Scientist: The target is a DUF2442 domain-containing protein from Bacillales.

Target sequence: MREILKARPLPILDGWLICEFDNGEKRLVDIKPSMEGVLEKLHNPEEFKKVYIDKDAGTVAWPEDLHIDPDTLYSRGIEIKEVEILSKSYNELKQSDEWKDIV

Starting binder sequence: SYPSPADMIYDLARKGANLFDIAKMLDRKIKKAGGKRRRKIIRKHRKVVKLALQHMYTLNALVGSSGGDPKAARYVKRTIKELERLQKLYQ

Here is the predicted structure of the unmutated complex.
């Protein structure tokens, strides 16, 4: 069972958080699939910005005790290291002899 | 590492789009080439298309969800379809 230690909204992706989990991983998580029922107000960016960590629950919360299960967010999330691997692969291709022949 | 998650997403999009442009250029070169040269260009095309798809699949997960920017989501999905078509041409 994962716990979320830190979270903040992403500046350019509406409804996304960057979350730091208790295993040290940072994951990018789309919250929009959870914005149903009592959480529908989170489609409003002014409400979404009010996210905080409920330390007793070990997850993200919004006023008035609105919570999302941290294991759901962990499994939905994209680990930042995966994107870094793609960037390294691009740079390796760009530095290869094959890249010079493409031009 | 990236200064911010926003920088990471922009970098992913920029690199994916550049790889897509290169894949299209290589496709045009394949159509004009023969013999050993054609086979060499096809190998390059495979590598570029594979990496472009990896970028675009990851980008799609970030920008393609419901409630996001529908213009960006459509671009990424159309680009994936075209890259998959290119991948099949020279399997």
């Amino acid at each position: 069972m994962r716990e979320i230690l830190k979270a903040r909204p992403l500046p350019i992706l509406d409804g996304w958080l960057i979350c730091e989990f208790d295993n040290g991983e940072k994951r990018l998580v789309d919250i929009k699939p959870s914005m149903e029922g009592v959480l529908e107000k989170l489609h409003n960016p002014e409400e979404f910005k009010k996210v905080y960590i409920d330390k007793d629950a070990g997850t993200v919360a919004w006023p008035e005790d609105l919570h999302i299960d941290p294991d759901t967010l962990y499994s939905r999330g994209i680990e930042i290291k995966e994107v870094e691997i793609l960037s390294k692969s691009y740079n390796e291709l760009k530095q290869s002899d094959e890249w010079k022949d493409i031009v | 590492s990236y200064p911010s998650p926003a920088d990471m997403i922009y970098d992913l999009a920029r690199k994916g789009a550049n790889l897509f442009d290169i894949a299209k250029m290589l496709d045009r070169k394949i159509k004009k080439a023969g013999g050993k040269r054609r086979r060499k260009i096809i190998r390059k095309h495979r590598k570029v298309v594979k990496l472009a798809l990896q970028h675009m699949y990851t980008l799609n997960a970030l920008v393609g969800s419901s409630g996001g920017d529908p213009k960006a989501a459509r671009y990424v999905k159309r680009t994936i379809k075209e890259l998959e078509r290119l991948q099949k041409l020279y399997q």

Colleague: All structures and binding outcomes here are computed predictions, not measurements.

Scientist: What does K15M do, in the binder's first helix?

Colleague: Predicted binding stays about the same, so the starting design remains the current lead. The binder's K15 hydrogen-bonds to target S87 and rests against target Y90. Methionine keeps a long side chain but gives up the amine that donates that bond. The mutant has no reliable placement on the target, so I can't say whether anything compensates.

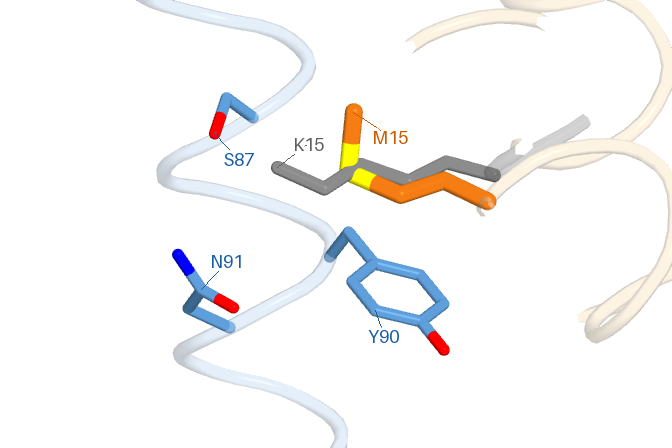
K15M near target S87, Y90 and N91, with the old side chain gray, the new one orange and target residues blue. In every panel, a dashed line is a polar contact in that particular model; the text follows the consensus of the predictions, so the two can differ.

Scientist: And L12Y, a turn earlier in that helix?

Colleague: It makes a poorer predicted binder. In the current lead, L12 makes a nonpolar contact with target V83. Tyrosine may be too bulky or too polar for that spot, although the mutant's binding arrangement is too uncertain to show it.

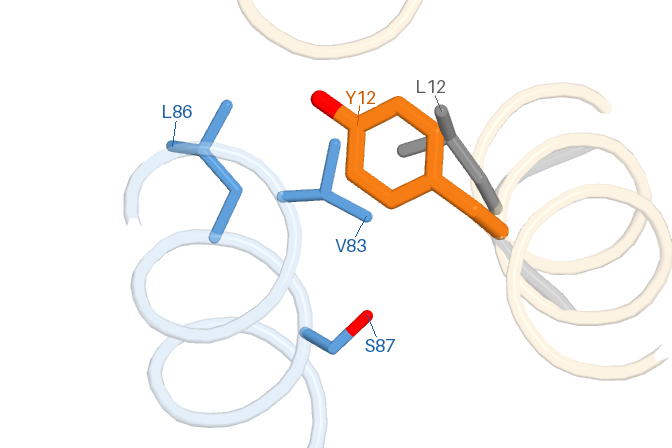
L12Y with target V83, L86 and S87.

Scientist: What about N18L, also in the first helix?

Colleague: The modelled interface deteriorates. The binder's N18 forms a hydrogen bond with target Y90, which a leucine side chain cannot do. Losing that bond is a plausible cause, but there is no dependable picture of how this mutant sits.

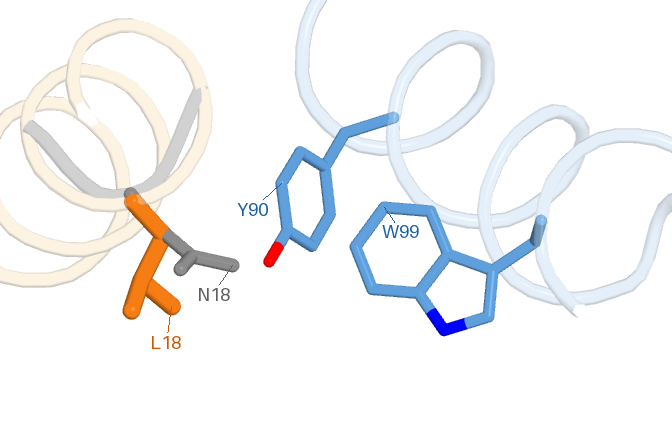
N18L laid onto the current lead's pose, beside target Y90 and W99.

Scientist: How does A6L+L62Y fare, with an edit in each helix?

Colleague: Predicted binding is poorer, and neither edit stays. The binder's small A6 lies against target I12, while its L62 meets a hydrophobic patch of target W16, L28 and I78. Both edits add bulk, so crowding is possible. With the pair changed together and the resulting complex uncertain, I can't assign the loss to either.

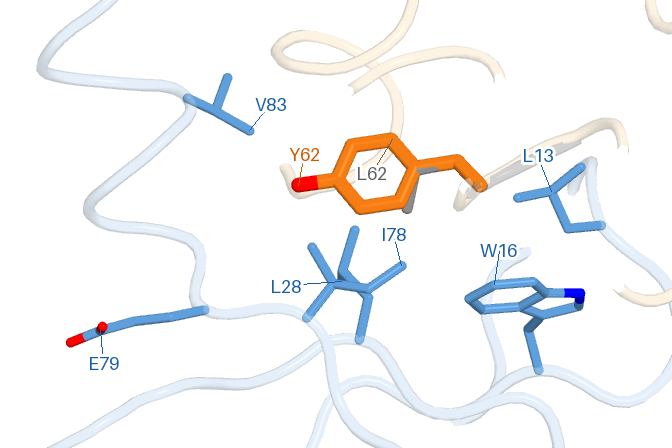
L62Y among target L13, W16, L28, I78, E79 and V83.

Scientist: What happens with K44L, in the second helix?

Colleague: The modelled interface improves greatly, and this mutant becomes the current lead. The binder's K44 lies against target E98 and D101, forming a salt bridge with D101. Leucine gives up that bridge, keeps E98 and reaches target W99 and I102. Despite the nearby acids, the position seems better served by a side chain that can cover those hydrophobic residues.

The first helix adjusts as well. Binder L19 gains target W99, binder I22 and M25 switch from target I102 to V103, and binder L26 loses its packing on I102.

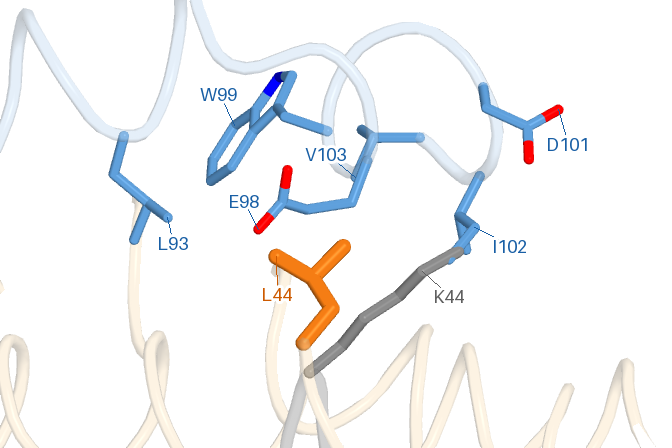
K44L with target L93, E98, W99, D101, I102 and V103.

Scientist: On that background, what does L62W do?

Colleague: It leaves predicted binding essentially unchanged, so leucine stays. Near the end of the binder's second helix, L62 now touches target W16 and I78. Tryptophan keeps both and adds target L28, but binder M8 loses L28, and binder Y2 loses target V83 and E84. The patch appears to accept a large ring, with the local gain perhaps offset elsewhere.

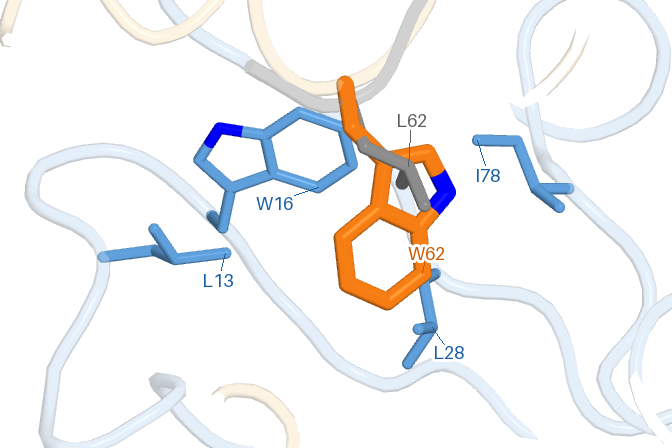
L62W beside target L13, W16, L28 and I78.

Scientist: And K40H, earlier in the second helix?

Colleague: That gives a better predicted binder, and H40 joins L44 in the current lead. The binder's K40 has a salt bridge to target D101 and leans on target I102. Histidine retains the I102 contact and hydrogen-bonds to D101 instead. A compact ring may fit more neatly here than a flexible lysine, though the partners are the same and don't clearly explain the gain.

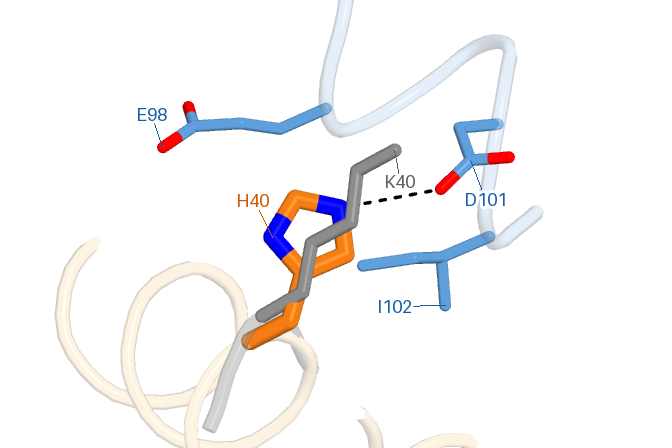
K40H with target E98, D101 and I102.

Scientist: What comes of L12E+M25I, both in the first helix?

Colleague: The modelled interface deteriorates sharply. In the current lead, L12 touches target V83 and M25 touches target V103, but the mutant cannot be placed with any certainty. Putting a charged glutamate against valine could be costly, and a preference for leucine would also fit L12Y. Still, this pair doesn't separate that effect from the shorter reach of isoleucine.

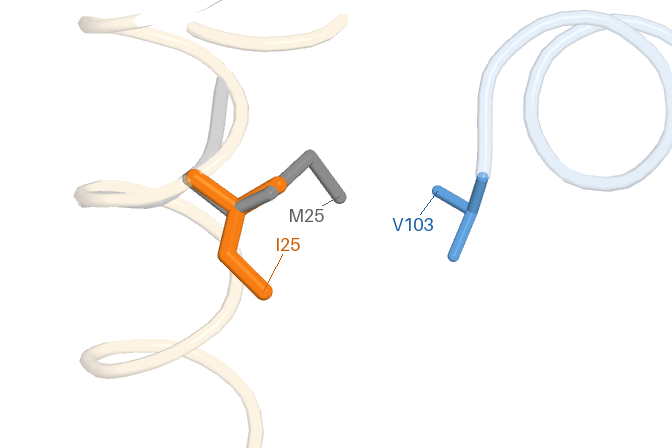
M25I laid onto the current lead's pose, near target V103.

Scientist: How about H55F, in the second helix?

Colleague: This mutant is a poorer predicted binder, so histidine stays. The binder's H55 sits against target L86. Phenylalanine keeps that contact and adds target Y90, which looks reasonable for a nonpolar ring. The contacts don't account for the decline, and touching more of the target evidently need not help.

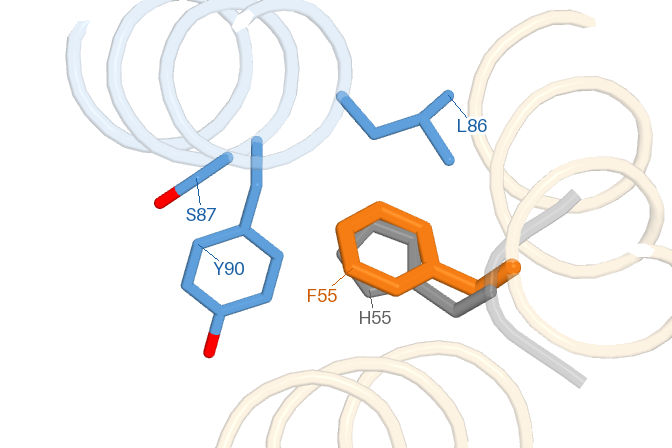
H55F beside target L86, S87 and Y90.

Scientist: And M25I+H55L?

Colleague: The modelled interface holds about level, and the current lead is unchanged. Leucine at binder position 55 preserves the contact with target L86, while isoleucine at 25 loses target V103 and finds no consistent partner. Unless the edits offset each other, neither histidine's polarity nor methionine's reach is essential. That also points toward L12E as the likelier problem in the earlier pair.

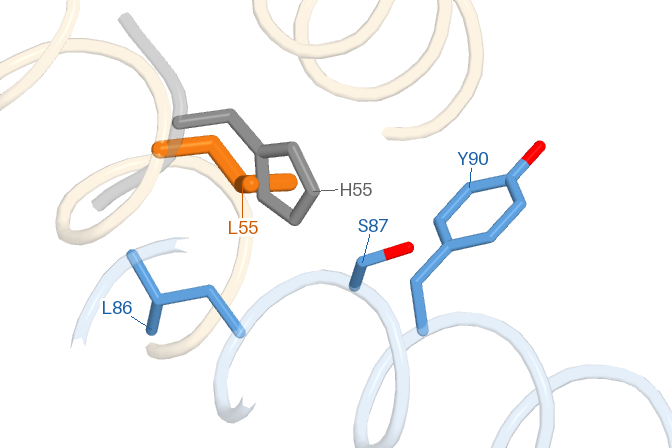
H55L with target L86, S87 and Y90.

Scientist: Back in the first helix, what does L19W do?

Colleague: Predicted binding falls steeply. The binder's L19 nestles against target Y90 and W99, both large aromatic residues. Leucine may already fill the available space, leaving no room for tryptophan's rigid double ring. That is an inference from the current lead, since the mutant has no trustworthy bound arrangement.

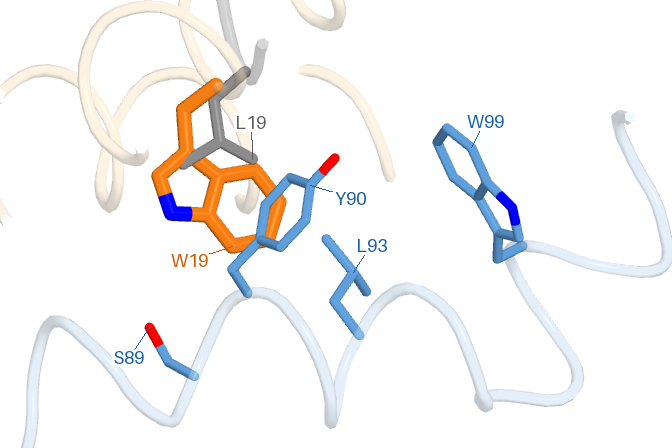
L19W among target S89, Y90, L93 and W99.

Scientist: What about D69H, in the loop after the second helix?

Colleague: The modelled interface improves, and the edit is carried forward. The binder's D69 has no lasting contact with the target, whereas histidine hydrogen-bonds to the backbone of target I12. Binder P5 also picks up target L28. The loop seems to supply an extra anchor, and it shows how even a hydrophobic target residue offers a polar partner through its main chain.

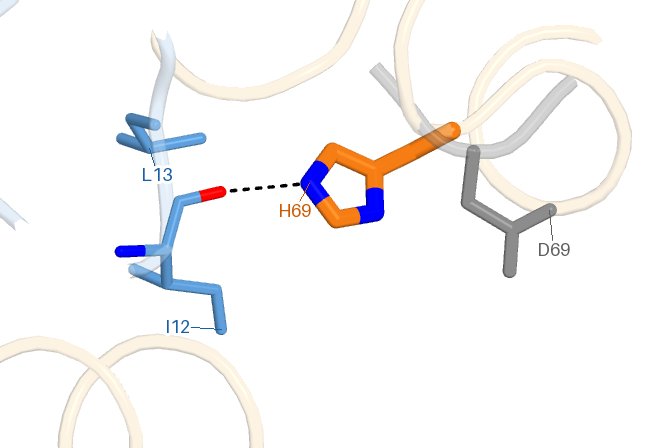
D69H near target I12 and L13.

Scientist: How does L51V+L62V turn out, shortening two leucines in the second helix?

Colleague: It is a much poorer predicted binder. The binder's L51 spans target S89, Y90 and L93, and valine there loses Y90. Its L62 spans target L13, W16 and I78, and valine loses I78. Other contacts appear, including binder V48 on target L93 and binder T58 on target L86, without rescuing it. Valine's shorter reach and weaker preference for helices could both matter, but neither position can be singled out.

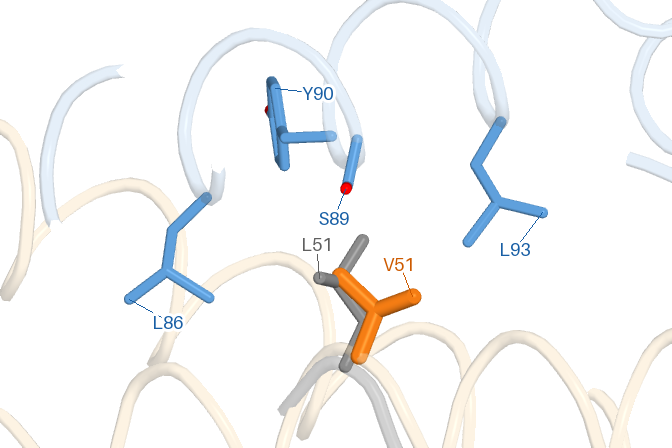
L51V with target L86, S89, Y90 and L93.

Scientist: And I22D+A61R, which puts a new charge in each helix?

Colleague: Predicted binding improves, and both edits enter the current lead. The binder's I22 touches target W99 and V103. Aspartate keeps W99, lets go of V103 and forms a salt bridge with target K94. In the second helix, binder A61 only grazes target W16 and I78. Arginine lies along I78, hydrogen-bonds to the backbone of target G77 and makes a salt bridge with target E82.

Some contacts go, including binder L19 on target W99 and the bridge from binder R37 to target D101. Each new charge meets an opposite one, which plausibly outweighs those losses, but the credit belongs to the pair.

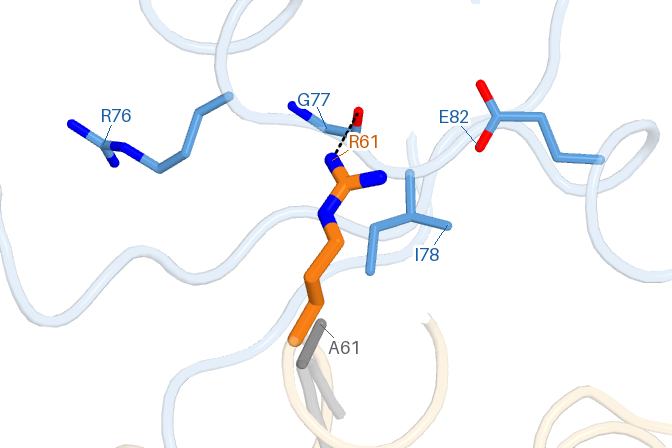
A61R beside target R76, G77, I78 and E82.

Scientist: What does R43W+L62R do in the second helix?

Colleague: The modelled interface deteriorates severely, and both are left behind. The binder's R43 only brushes target E98, and tryptophan makes fuller contact there. Arginine at 62, however, leaves target L13, W16 and I78 and lies against target R76. Contacts shift elsewhere too, with binder L12 losing target V83 and binder L44 losing E98. I suspect the charge is unsuited to the hydrophobic patch, though R43W may contribute.

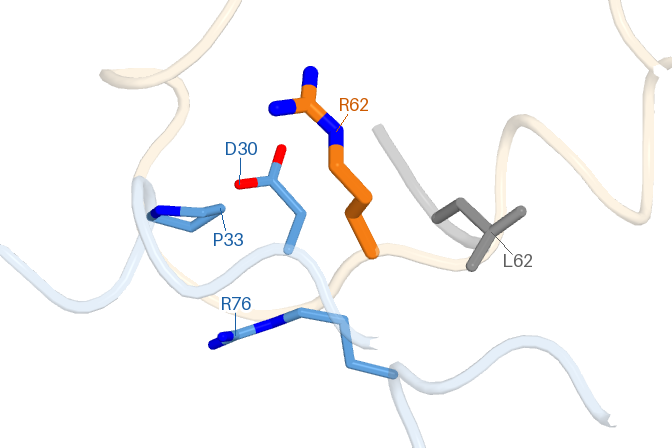
L62R with target D30, P33 and R76, the old binder laid onto the new pose.

Scientist: What if H40K puts the lysine back?

Colleague: There is little change in predicted binding, so H40 stays. In the current lead, histidine touches target I102 but no longer hydrogen-bonds to target D101. Lysine trades that packing for a salt bridge with D101. The two now seem comparable, which suggests that histidine's earlier advantage depends on the rest of the binder.

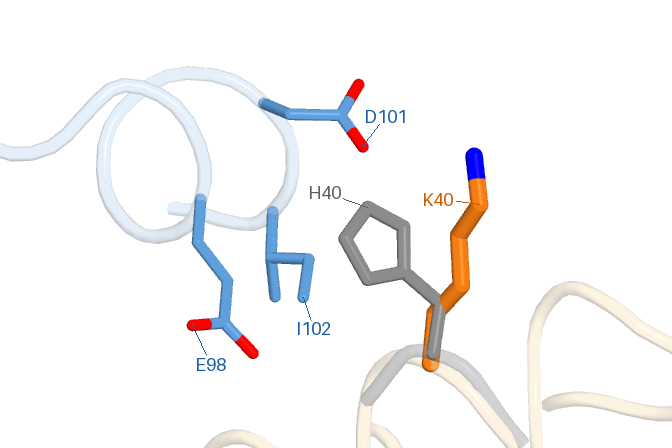
H40K near target E98, D101 and I102.

Scientist: And D22Y, in the first helix?

Colleague: It is about as good a predicted binder, and aspartate is retained. The binder's D22 has a salt bridge to target K94 and touches target W99. Tyrosine hydrogen-bonds to K94 and packs against both, while binder V48 gains target L93. A negative charge apparently isn't required here, perhaps because a ring with a hydroxyl can serve the same partners.

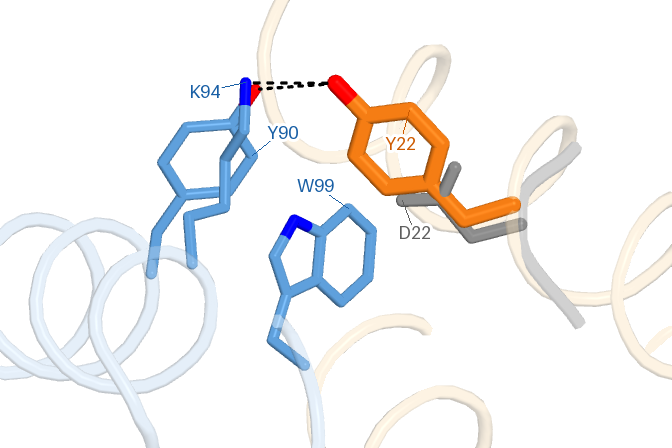
D22Y with target Y90, K94 and W99.

Scientist: What about L26I, a turn further along?

Colleague: The modelled interface is much the same, so leucine stays. The binder's L26 only skims target I102 and V103, and isoleucine has similarly faint contact with target W99. Among the shifts elsewhere, binder R37 regains its bridge to target D101 and binder L12 loses target V83. This looks like an edge position that tolerates a conservative swap.

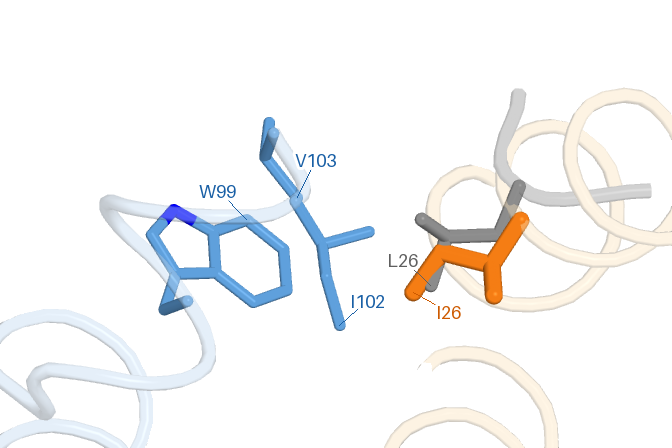
L26I beside target W99, I102 and V103.

Scientist: Which design comes out best overall?

Colleague: The one carrying I22D+K40H+K44L+A61R+D69H. It is a far better predicted binder than the starting design, and its interface is modelled with confidence.

Its sequence: SYPSPADMIYDLARKGANLFDDAKMLDRKIKKAGGKRRRHIIRLHRKVVKLALQHMYTLNRLVGSSGGHPKAARYVKRTIKELERLQKLYQ

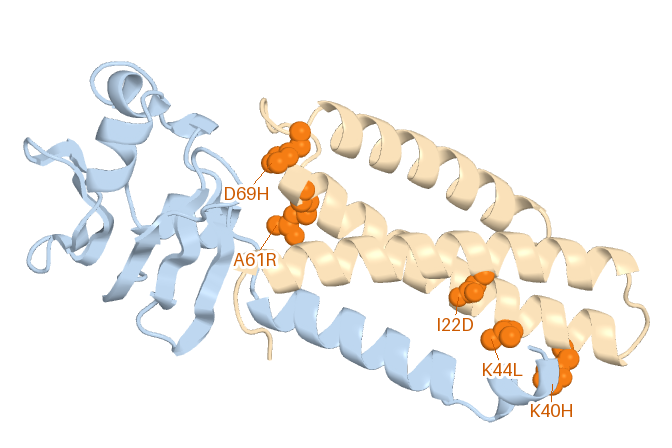
The whole final complex, with the target pale blue, the binder pale orange and side chains that differ from the start as orange spheres.

Scientist: So what does this target want from a binder?

Colleague: The predictions favor medium-sized hydrophobic side chains along both helices. The clearest case is leucine at binder position 44, against target W99 and I102. The best design also keeps L12 on target V83, L19 and L51 around target Y90, and L62 on target L13, W16 and I78, where tryptophan is tolerated too.

Around that core, they favor polar groups with specific partners: binder N18 with target Y90, and binder H69 with the backbone of target I12. Binder D22 and R61 help as a pair, reaching target K94 and E82 respectively, and tyrosine serves about equally at 22. At binder position 40, histidine or lysine suits target D101 and I102 in the final setting.

They disfavor tyrosine at binder position 12, tryptophan at 19, phenylalanine at 55 and leucine at 18. On the less direct evidence of paired edits, they also argue against a charge at 12 or 62, shortening 51 and 62 together, and combining A6L with L62Y.